Nanobody variants against a Legionellales methyltransferase

The target is a SAM-dependent methyltransferase from a Legionellales bacterium, possibly a single domain of it. Its sequence: MSKFSWGWGHSFKNYLLMFDLQDNELQEPILDVAAGASSFNAEMHGRGYYVVSADPLYALSMPDLKLKIDRMGQTLRQWIEQHKAQFLLRDKAAFEDLIAKQKAMANIFIQDFQEGVYAKRYVADPLPNLSFSHAQYALALCANFLFDGPYAKDMDFQLKAILEMCRVAREVRIFPLLDDSGEVSQHVAPLMAVLQSKNYGVEIREVPFHLQKNGNAMLRVWSNECQL

The site is built mostly from loops, with parts of helices and strands, and mixes hydrophobic and charged side chains. The binder is a 123-residue nanobody, starting from this sequence: QVKLEESGGGSVQAGGSLRLSCAASGHTSNAWGMGWFRQVPGKEREGVARIMIGNGATWYADSVRDRFTISQDNAKNTVYLQMNSLKLEDTAIYYCTLREFPSRSSPRSIEVWGQGTQVTVSS

Modelled complex:
């Protein structure tokens, strides 16, 4: 079982920092891909914004979902304890605060999930096969999924996933860019080159979110043709 | 350009129902969302219900949740607002809105508004 098949949950505040989201961007339709147990959708919904989350996790029944979230939270705790050198955590109190916040965000997600499914805000779609139309979203966001865990060494999957997100959204943002070792994935540069050869714009942008030592940048991808 | 035509407004007694319709015509290929706002004279407009044209995701104001239902008929480029269990405080002018992605001729997002239709709820 991968440590990160969906294990990271992030709040609205964290998403703003991780993806450098501006007020005008929040007014447009956003797709949160491989969103896991993040509370971003619920919190955006409460603010009157438009977010849809896609993750195969959402096919689980509520009891199985709760059990999976609890198990993955325990795995996340163990992984961070084993890889402390990758994290900017000053002491044990900061670590426990991070874990408590992750659990709180997952609880917000759980409380929203059934209503959100009825409202079609959660869809059980896996990358690289999304059920959305071409350019249906202004932004597609992908957090803590693409470059570590089970897909860390699969550049073909990473490319297919990015291209599918580019099909359904006018701009794609991916954070963080770290592999399992806590270093920037060696696939980032070749992926950018391939995307540029396909007439996509690419940018690595520093962001104000900084939890992991080398994890303070996102990858932006957009189609130069979609600007028309 | 896109034009919106609302219909279905009128007067009803408290507890009754009304169904509003909004037909979009013109170049709708860039539209991603439609919805309803309402305005009581002397107050700011407030969102009532919204729907994403693509996957049908919905949003409702807390004051109308479980009483109002937004739906769409893509074949007719039309959205509906079914309003049940109407209250005196639902009296307002209801405006249909449509949102579009930016384009070459209009680089900012566009929000198109209908002329509004009056809904009056009496005791």
């Amino acid at each position: 079982m991968s440590k990160f098949s969906w294990g990271w949950g992030h709040s609205f505040k964290n998403y703003l920092l991780m993806f450098d989201l501006q007020d005008n961007e929040l007014q447009e339709p956003i797709l949160d891909v491989a969103a896991g147990a993040s509370s971003f959708n619920a919190e955006m919904h409460g603010r009157g914004y438009y977010v849809v989350s896609a993750d195969p996790l959402y096919a689980l029944s509520m009891p199985d979902l709760k059990l999976k979230i609890d198990r993955m939270g325990q795995t996340l705790r163990q992984w961070i304890e084993q890889h402390k050198a990758q994290f900017l955590l000053r002491d044990k109190a900061a670590f426990e605060d991070l874990i408590a916040k992750q659990k709180a965000m997952a609880n917000i997600f759980i409380q929203d999930f059934q209503e959100g499914v009825y409202a079609k805000r959660y869809v059980a779609d896996p990358l690289p096969n999304l059920s959305f139309s071409h350019a249906q979203y202004a932004l597609a966001l992908c957090a803590n999924f693409l470059f570590d865990g089970p897909y860390a060494k699969d550049m073909d999957f990473q490319l297919k996933a990015i291209l599918e997100m580019c099909r359904v959204a006018r701009e794609v943002r991916i954070f963080p860019l770290l592999d399992d070792s806590g270093e920037v994935s060696q696939h980032v540069a070749p992926l950018m080159a391939v995307l540029q050869s396909k007439n996509y714009g690419v940018e690595i942008r520093e962001v104000p979110f900084h939890l992991q030592k080398n994890g303070n940048a996102m990858l932006r991808v957009w189609s130069n043709e979609c600007q028309l | 350009q896109v034009k919106l035509e609302e219909s279905g407004g009128g007067s009803v007694q408290a507890g009754g129902s009304l169904r509003l319709s909004c037909a979009a015509s013109g170049h709708t290929s860039n539209a991603w969302g439609m919805g309803w706002f309402r305005q009581v004279p002397g107050k700011e407009r407030e969102g009532v219900a919204r729907i994403m044209i693509g996957n049908g995701a919905t949003w409702y104001a807390d004051s109308v949740r479980d009483r109002f239902t937004i739906s769409q008929d893509n074949a007719k480029n039309t959205v509906y607002l079914q309003m049940n269990s109407l209250k005196l405080e639902d009296t307002a002018i209801y405006y249909c809105t449509l949102r579009e992605f930016p384009s070459r001729s209009s680089p900012r997002s566009i929000e198109v508004w209908g002329q509004g239709t009056q809904v009056t709820v009496s005791s």

All structures and binding outcomes here are computed, and none has been tested by experiment. Numbering is sequential along each chain and follows no antibody scheme.

At the start, binder Trp32, Met52 and Phe101 together cover target Pro29, Tyr50 and Tyr137. CDR2 also runs along target Ala119 and Lys120, and framework Arg65 forms a salt bridge with target Glu115. Each variant is compared with the working design, the best one so far.

As far as binding the target goes, A57E is predicted to be strongly detrimental. Ala57 in CDR2 rests against target Lys120, and with glutamate the binder cannot be placed reliably. An acid beside a lysine looks attractive, but this spot probably suits a small, uncharged side chain. Alanine stays.

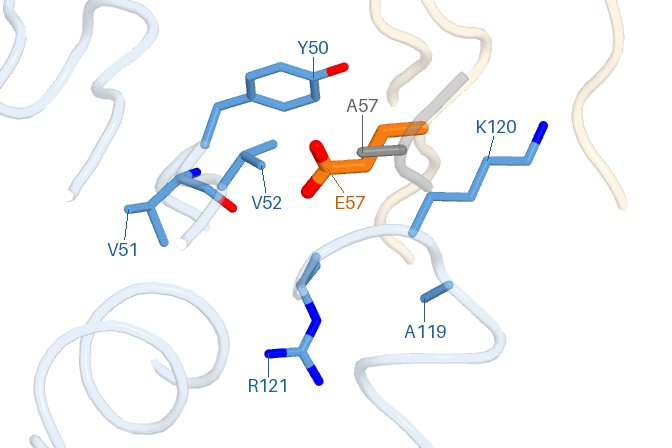
A57E, with the old side chain in gray, the new one in orange and target residues, including Tyr50, Lys120 and Arg121, in blue. Only one of the repeated predictions is pictured each time, with dashes for its possible hydrogen bonds; the text goes by what most predictions agree on, which may be fewer bonds.

G54E with G56E — predicted call: far worse. These CDR2 glycines only graze the target, Gly54 at Gln136 and Gly56 at Ala119 and Lys120, yet the variant has no dependable binding mode. The loop may need glycine's backbone freedom, or may not tolerate the added charge. Neither replacement is kept.

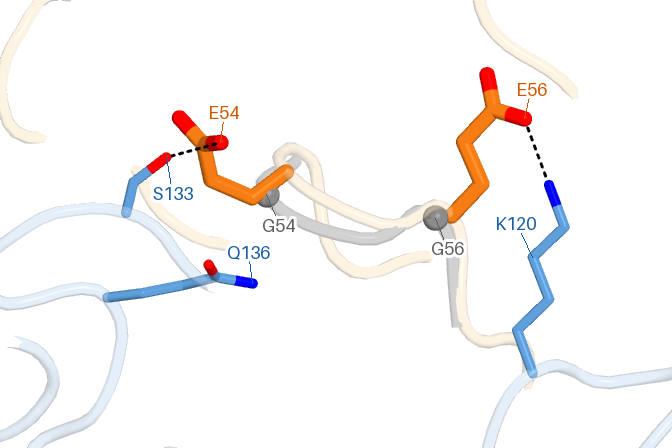
G54E and G56E near target Lys120, Ser133 and Gln136.

For N55H, G56Y and F101L together, the model expects binding to fall sharply. Asn55 in CDR2 hydrogen-bonds to the backbone of target Lys120, Gly56 lies just beside it, and Phe101 in CDR3 sits among target Pro29, Tyr137, Ala138 and Arg170. No convincing complex emerges afterward. Losing the hydrogen bond or the ring could be responsible, as could the bulk at 56, and all three are dropped.

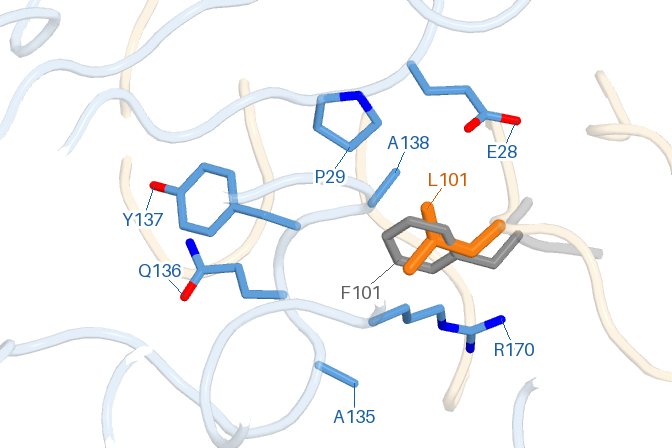
F101L among target Pro29, Tyr137, Ala138 and Arg170.

Today's variant is M52L with E100M. Predicted call: greatly enhances binding. Met52 in CDR2 touches target Tyr50, Val52 and Tyr137, whereas leucine keeps only Tyr50. Position 100 in CDR3 has no lasting contact either way. The contacts do not explain the gain, and neither replacement can be credited alone. Both enter the working design.

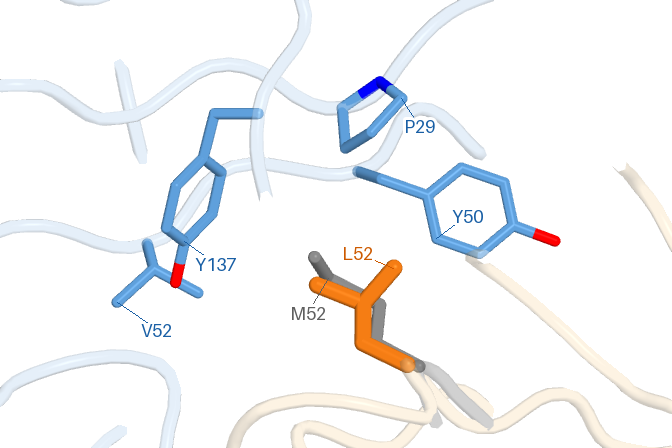
M52L beside target Pro29, Tyr50, Val52 and Tyr137.

Entry note: the R99Q variant is predicted to bind much less tightly than the working design. Arg99 in CDR3 hydrogen-bonds to the backbone of target Gln27, which the shorter glutamine does not do. The binder shifts, separating its Trp32 from target Glu28 and breaking the bond from its Arg50 to the backbone of target Gly48. Arg99 seems to steady the whole orientation, and it stays.

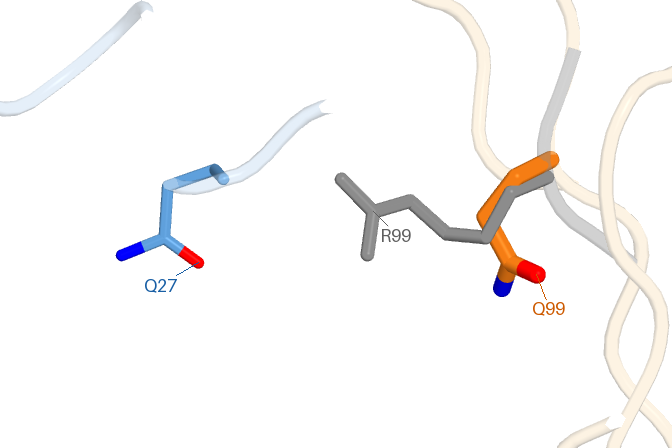
R99Q beside target Gln27.

In terms of predicted binding, P107T is beneficial. Pro107 in CDR3 makes no consistent contact, and threonine only brushes target Glu28. However, the backbone of binder Ser109 gains a hydrogen bond to Glu28, while binder Trp32 loses touch with that residue. In this setting, removing proline may let the loop settle closer to the target. Thr107 is carried forward.

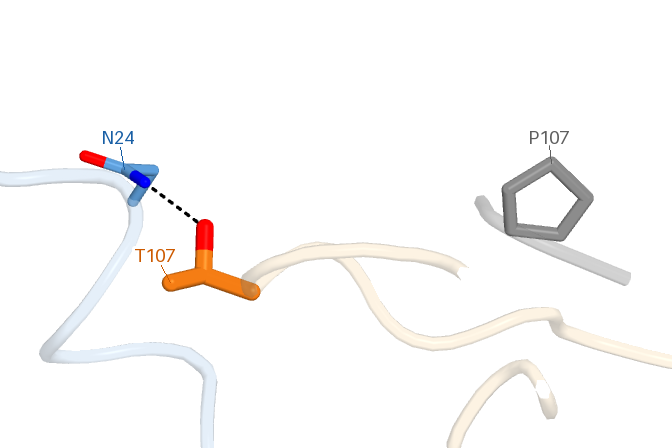
P107T near target Asn24, with the old binder laid onto the new pose.

A57E, now on the updated working design — predicted call: far worse. Glutamate lies against target Arg121 where alanine meets Lys120, and binder Asn55 loses its contact with target Phe132. No salt bridge appears with either basic residue, which again suggests a poor fit for the larger side chain. Ala57 remains.

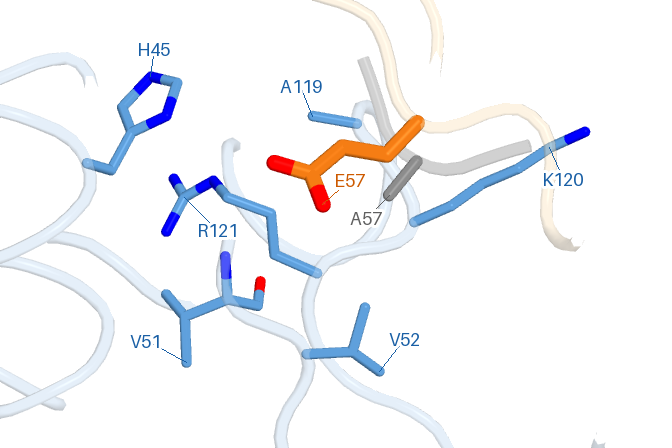
A57E among target His45, Ala119, Lys120 and Arg121.

For W32D with R104L, the model expects binding to drop steeply. Trp32 in CDR1 lies against target Pro29 and Tyr50, while Arg104 in CDR3 just reaches target Leu228. The variant cannot be positioned with confidence. Putting a small acid against hydrophobic rings is the likelier cause, though it is not tested alone. Both are discarded.

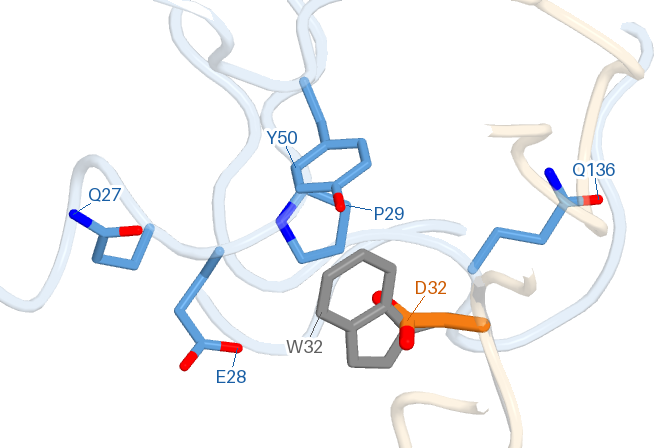
W32D near target Glu28, Pro29 and Tyr50, with the variant laid onto the earlier design's pose.

Next come N55V, F101W and T107P. Predicted call: reduces binding. Val55 touches target Gln136 but gives up asparagine's bond to the Lys120 backbone and its contact with Phe132. Trp101 occupies much the same patch as phenylalanine, trading target Gln136 for Glu28. Pro107 stands clear of the target, and the backbone bond from binder Ser109 to Glu28 disappears. Gains elsewhere, including a backbone bond from binder Ile53 to target Gln136, apparently do not compensate. The working design is unchanged.

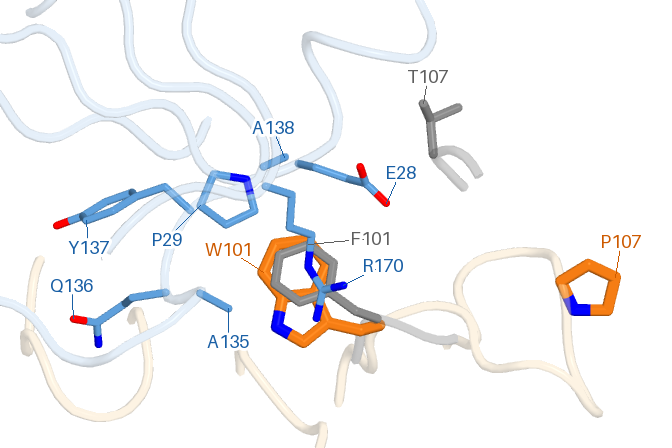
F101W and T107P with target Glu28, Pro29, Tyr137 and Arg170.

Entry note: the variant with L52G and R108G is expected to bind far less tightly. Leu52 leans on target Tyr50, and Arg108 in CDR3 skims target Glu28. With both side chains gone, no reliable complex is found, perhaps through lost hydrophobic cover or looser loops. Neither is retained.

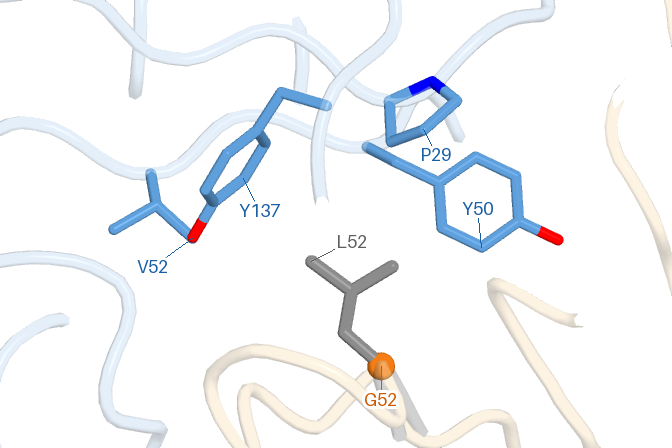
L52G near target Tyr50, Val52 and Tyr137, with the variant laid onto the earlier design's pose.

As far as modelled binding goes, F101D with S109T is highly detrimental. Phe101 nestles between target Pro29, Tyr137 and their neighbors, and Ser109 bonds to target Glu28 through both backbone and side chain. The variant's placement is too uncertain to read contacts from. Aspartate probably suits the hydrophobic patch poorly despite nearby target Arg170, although threonine's extra methyl could also interfere. The pair is set aside.

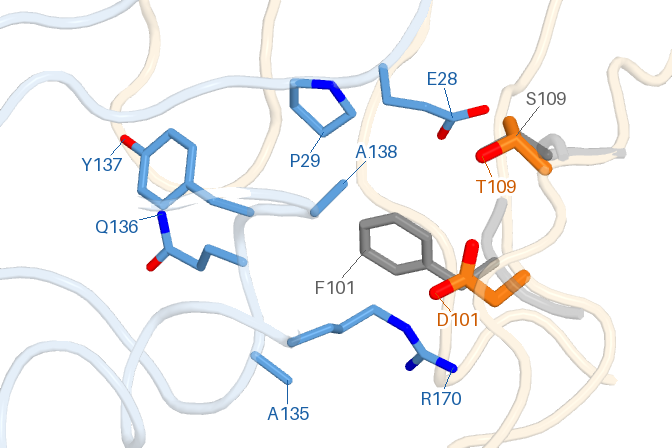
F101D and S109T near target Glu28, Pro29, Tyr137 and Arg170, with the variant laid onto the earlier design's pose.

W32N with G54H — predicted call: far worse. Asparagine removes the broad ring that covers target Pro29 and Tyr50, and histidine adds bulk where Gly54 grazes target Gln136. No trustworthy arrangement results. This fits a need for tryptophan at 32, glycine at 54, or both, and both stay.

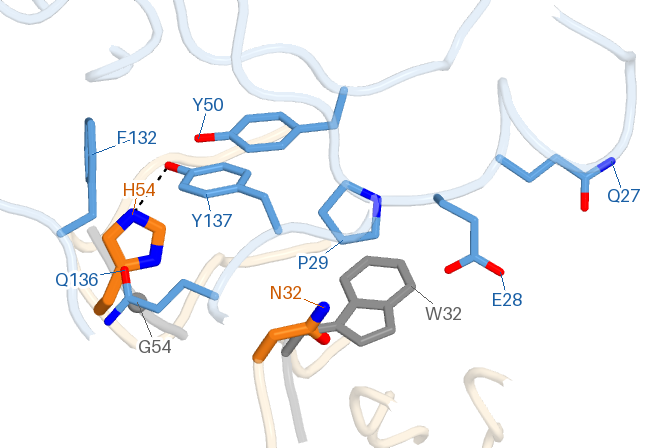
W32N and G54H with target Pro29, Tyr50, Phe132 and Gln136.

For G33L, P102L and I110Y together, the model expects binding to rise. In CDR1, Leu33 reaches target Tyr50, where glycine has no regular contact. In CDR3, Leu102 loses proline's faint touch on target Arg170, and position 110 stays off the target. Binder Leu52 moves from target Tyr50 to Tyr137, Trp32 regains target Glu28, and the Ile53 backbone bonds to target Gln136, while Arg50 loses its bond to target Gly48. Leucine against the tyrosine ring is a plausible source of the gain, but it is not isolated. All three join the working design.

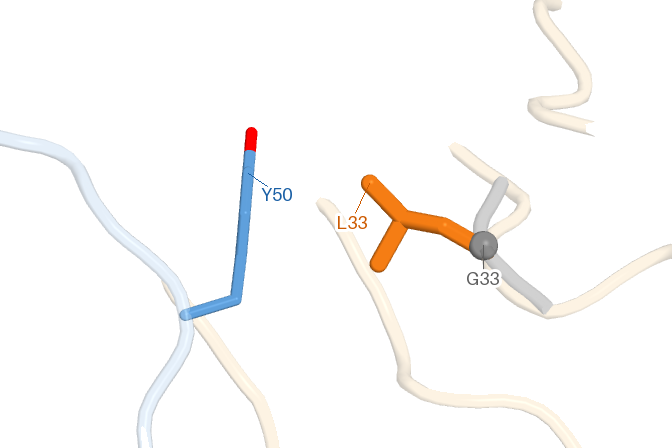
G33L beside target Tyr50.

Today's variant combines L52M, S105R and T107P. Predicted call: does little to binding. Met52 keeps target Tyr137 and adds Val52. In CDR3, Ser105 lightly touches target Arg170 and Cys226, whereas arginine bonds to the backbone of target Asn224 and rests on Glu225. Position 107 meets target Ala138 either way. The added contacts bring no clear benefit, so the working design stands.

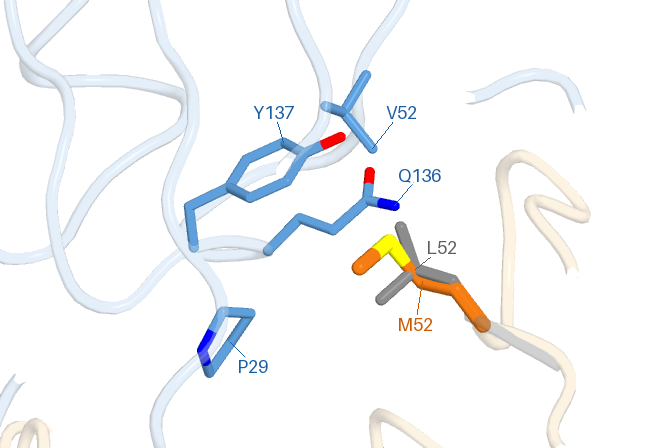
L52M among target Pro29, Val52, Gln136 and Tyr137.

Entry note: the variant with L52T, N55S and S106K is predicted to bind much less tightly. Thr52 loses target Tyr137, and Ser55 only brushes target Lys120 and Gln136, without asparagine's hydrogen bond. Lys106 in CDR3 preserves serine's backbone bond to target Arg170. Binder Ile53 loses its bond to target Gln136, and Trp59 lets go of target Tyr49 and Tyr50. The trouble thus appears to lie in CDR2, and none of the three is kept.

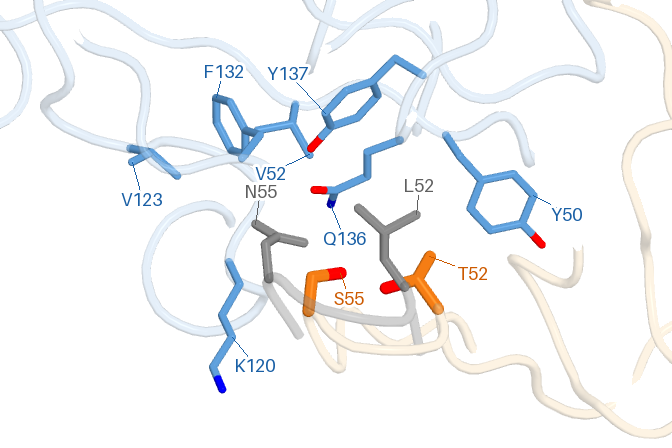
N55S and L52T with target Tyr50, Lys120, Phe132 and Tyr137.

The best design overall carries G33L, M52L, E100M, P102L, P107T and I110Y. Its interface is modelled with confidence, and its predicted binding is far better than at the start. Its sequence: QVKLEESGGGSVQAGGSLRLSCAASGHTSNAWLMGWFRQVPGKEREGVARILIGNGATWYADSVRDRFTISQDNAKNTVYLQMNSLKLEDTAIYYCTLRMFLSRSSTRSYEVWGQGTQVTVSS

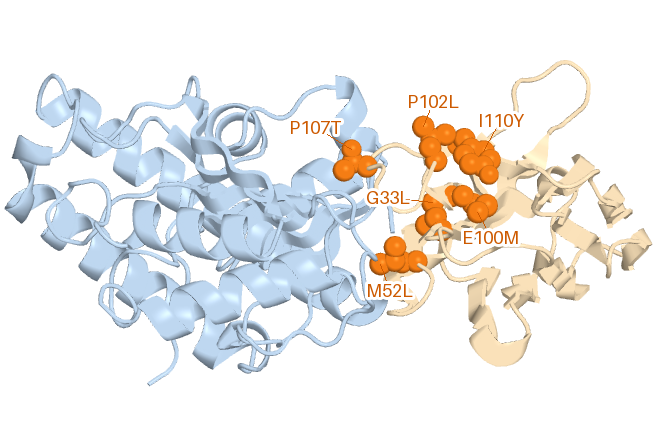
The whole final complex, with the target in pale blue, the binder in pale orange and side chains that differ from the start as orange spheres.

The predictions favor a binder that covers target Pro29, Tyr50 and Tyr137 with hydrophobic side chains: aromatics at 32 and 101, leucine at 33, and leucine or methionine at 52. Binder Trp59 extends this cover to target His45. Much of this evidence comes from combined replacements, so individual contributions remain uncertain.

Around that center, they favor well-placed polar groups. Binder Asn55, Thr58 and Arg99 bond to the target backbone, Arg65 and Arg108 pair with target Glu115 and Glu28, and Ser109 also holds Glu28. The CDR3 backbone engages target Arg170. They argue against glutamate at 57, shortening Arg99 to glutamine, bulky replacements for Gly54 and Gly56, and small or polar residues at 32, 52 and 101. A nearby positive charge on the target is not enough reason to add an acid.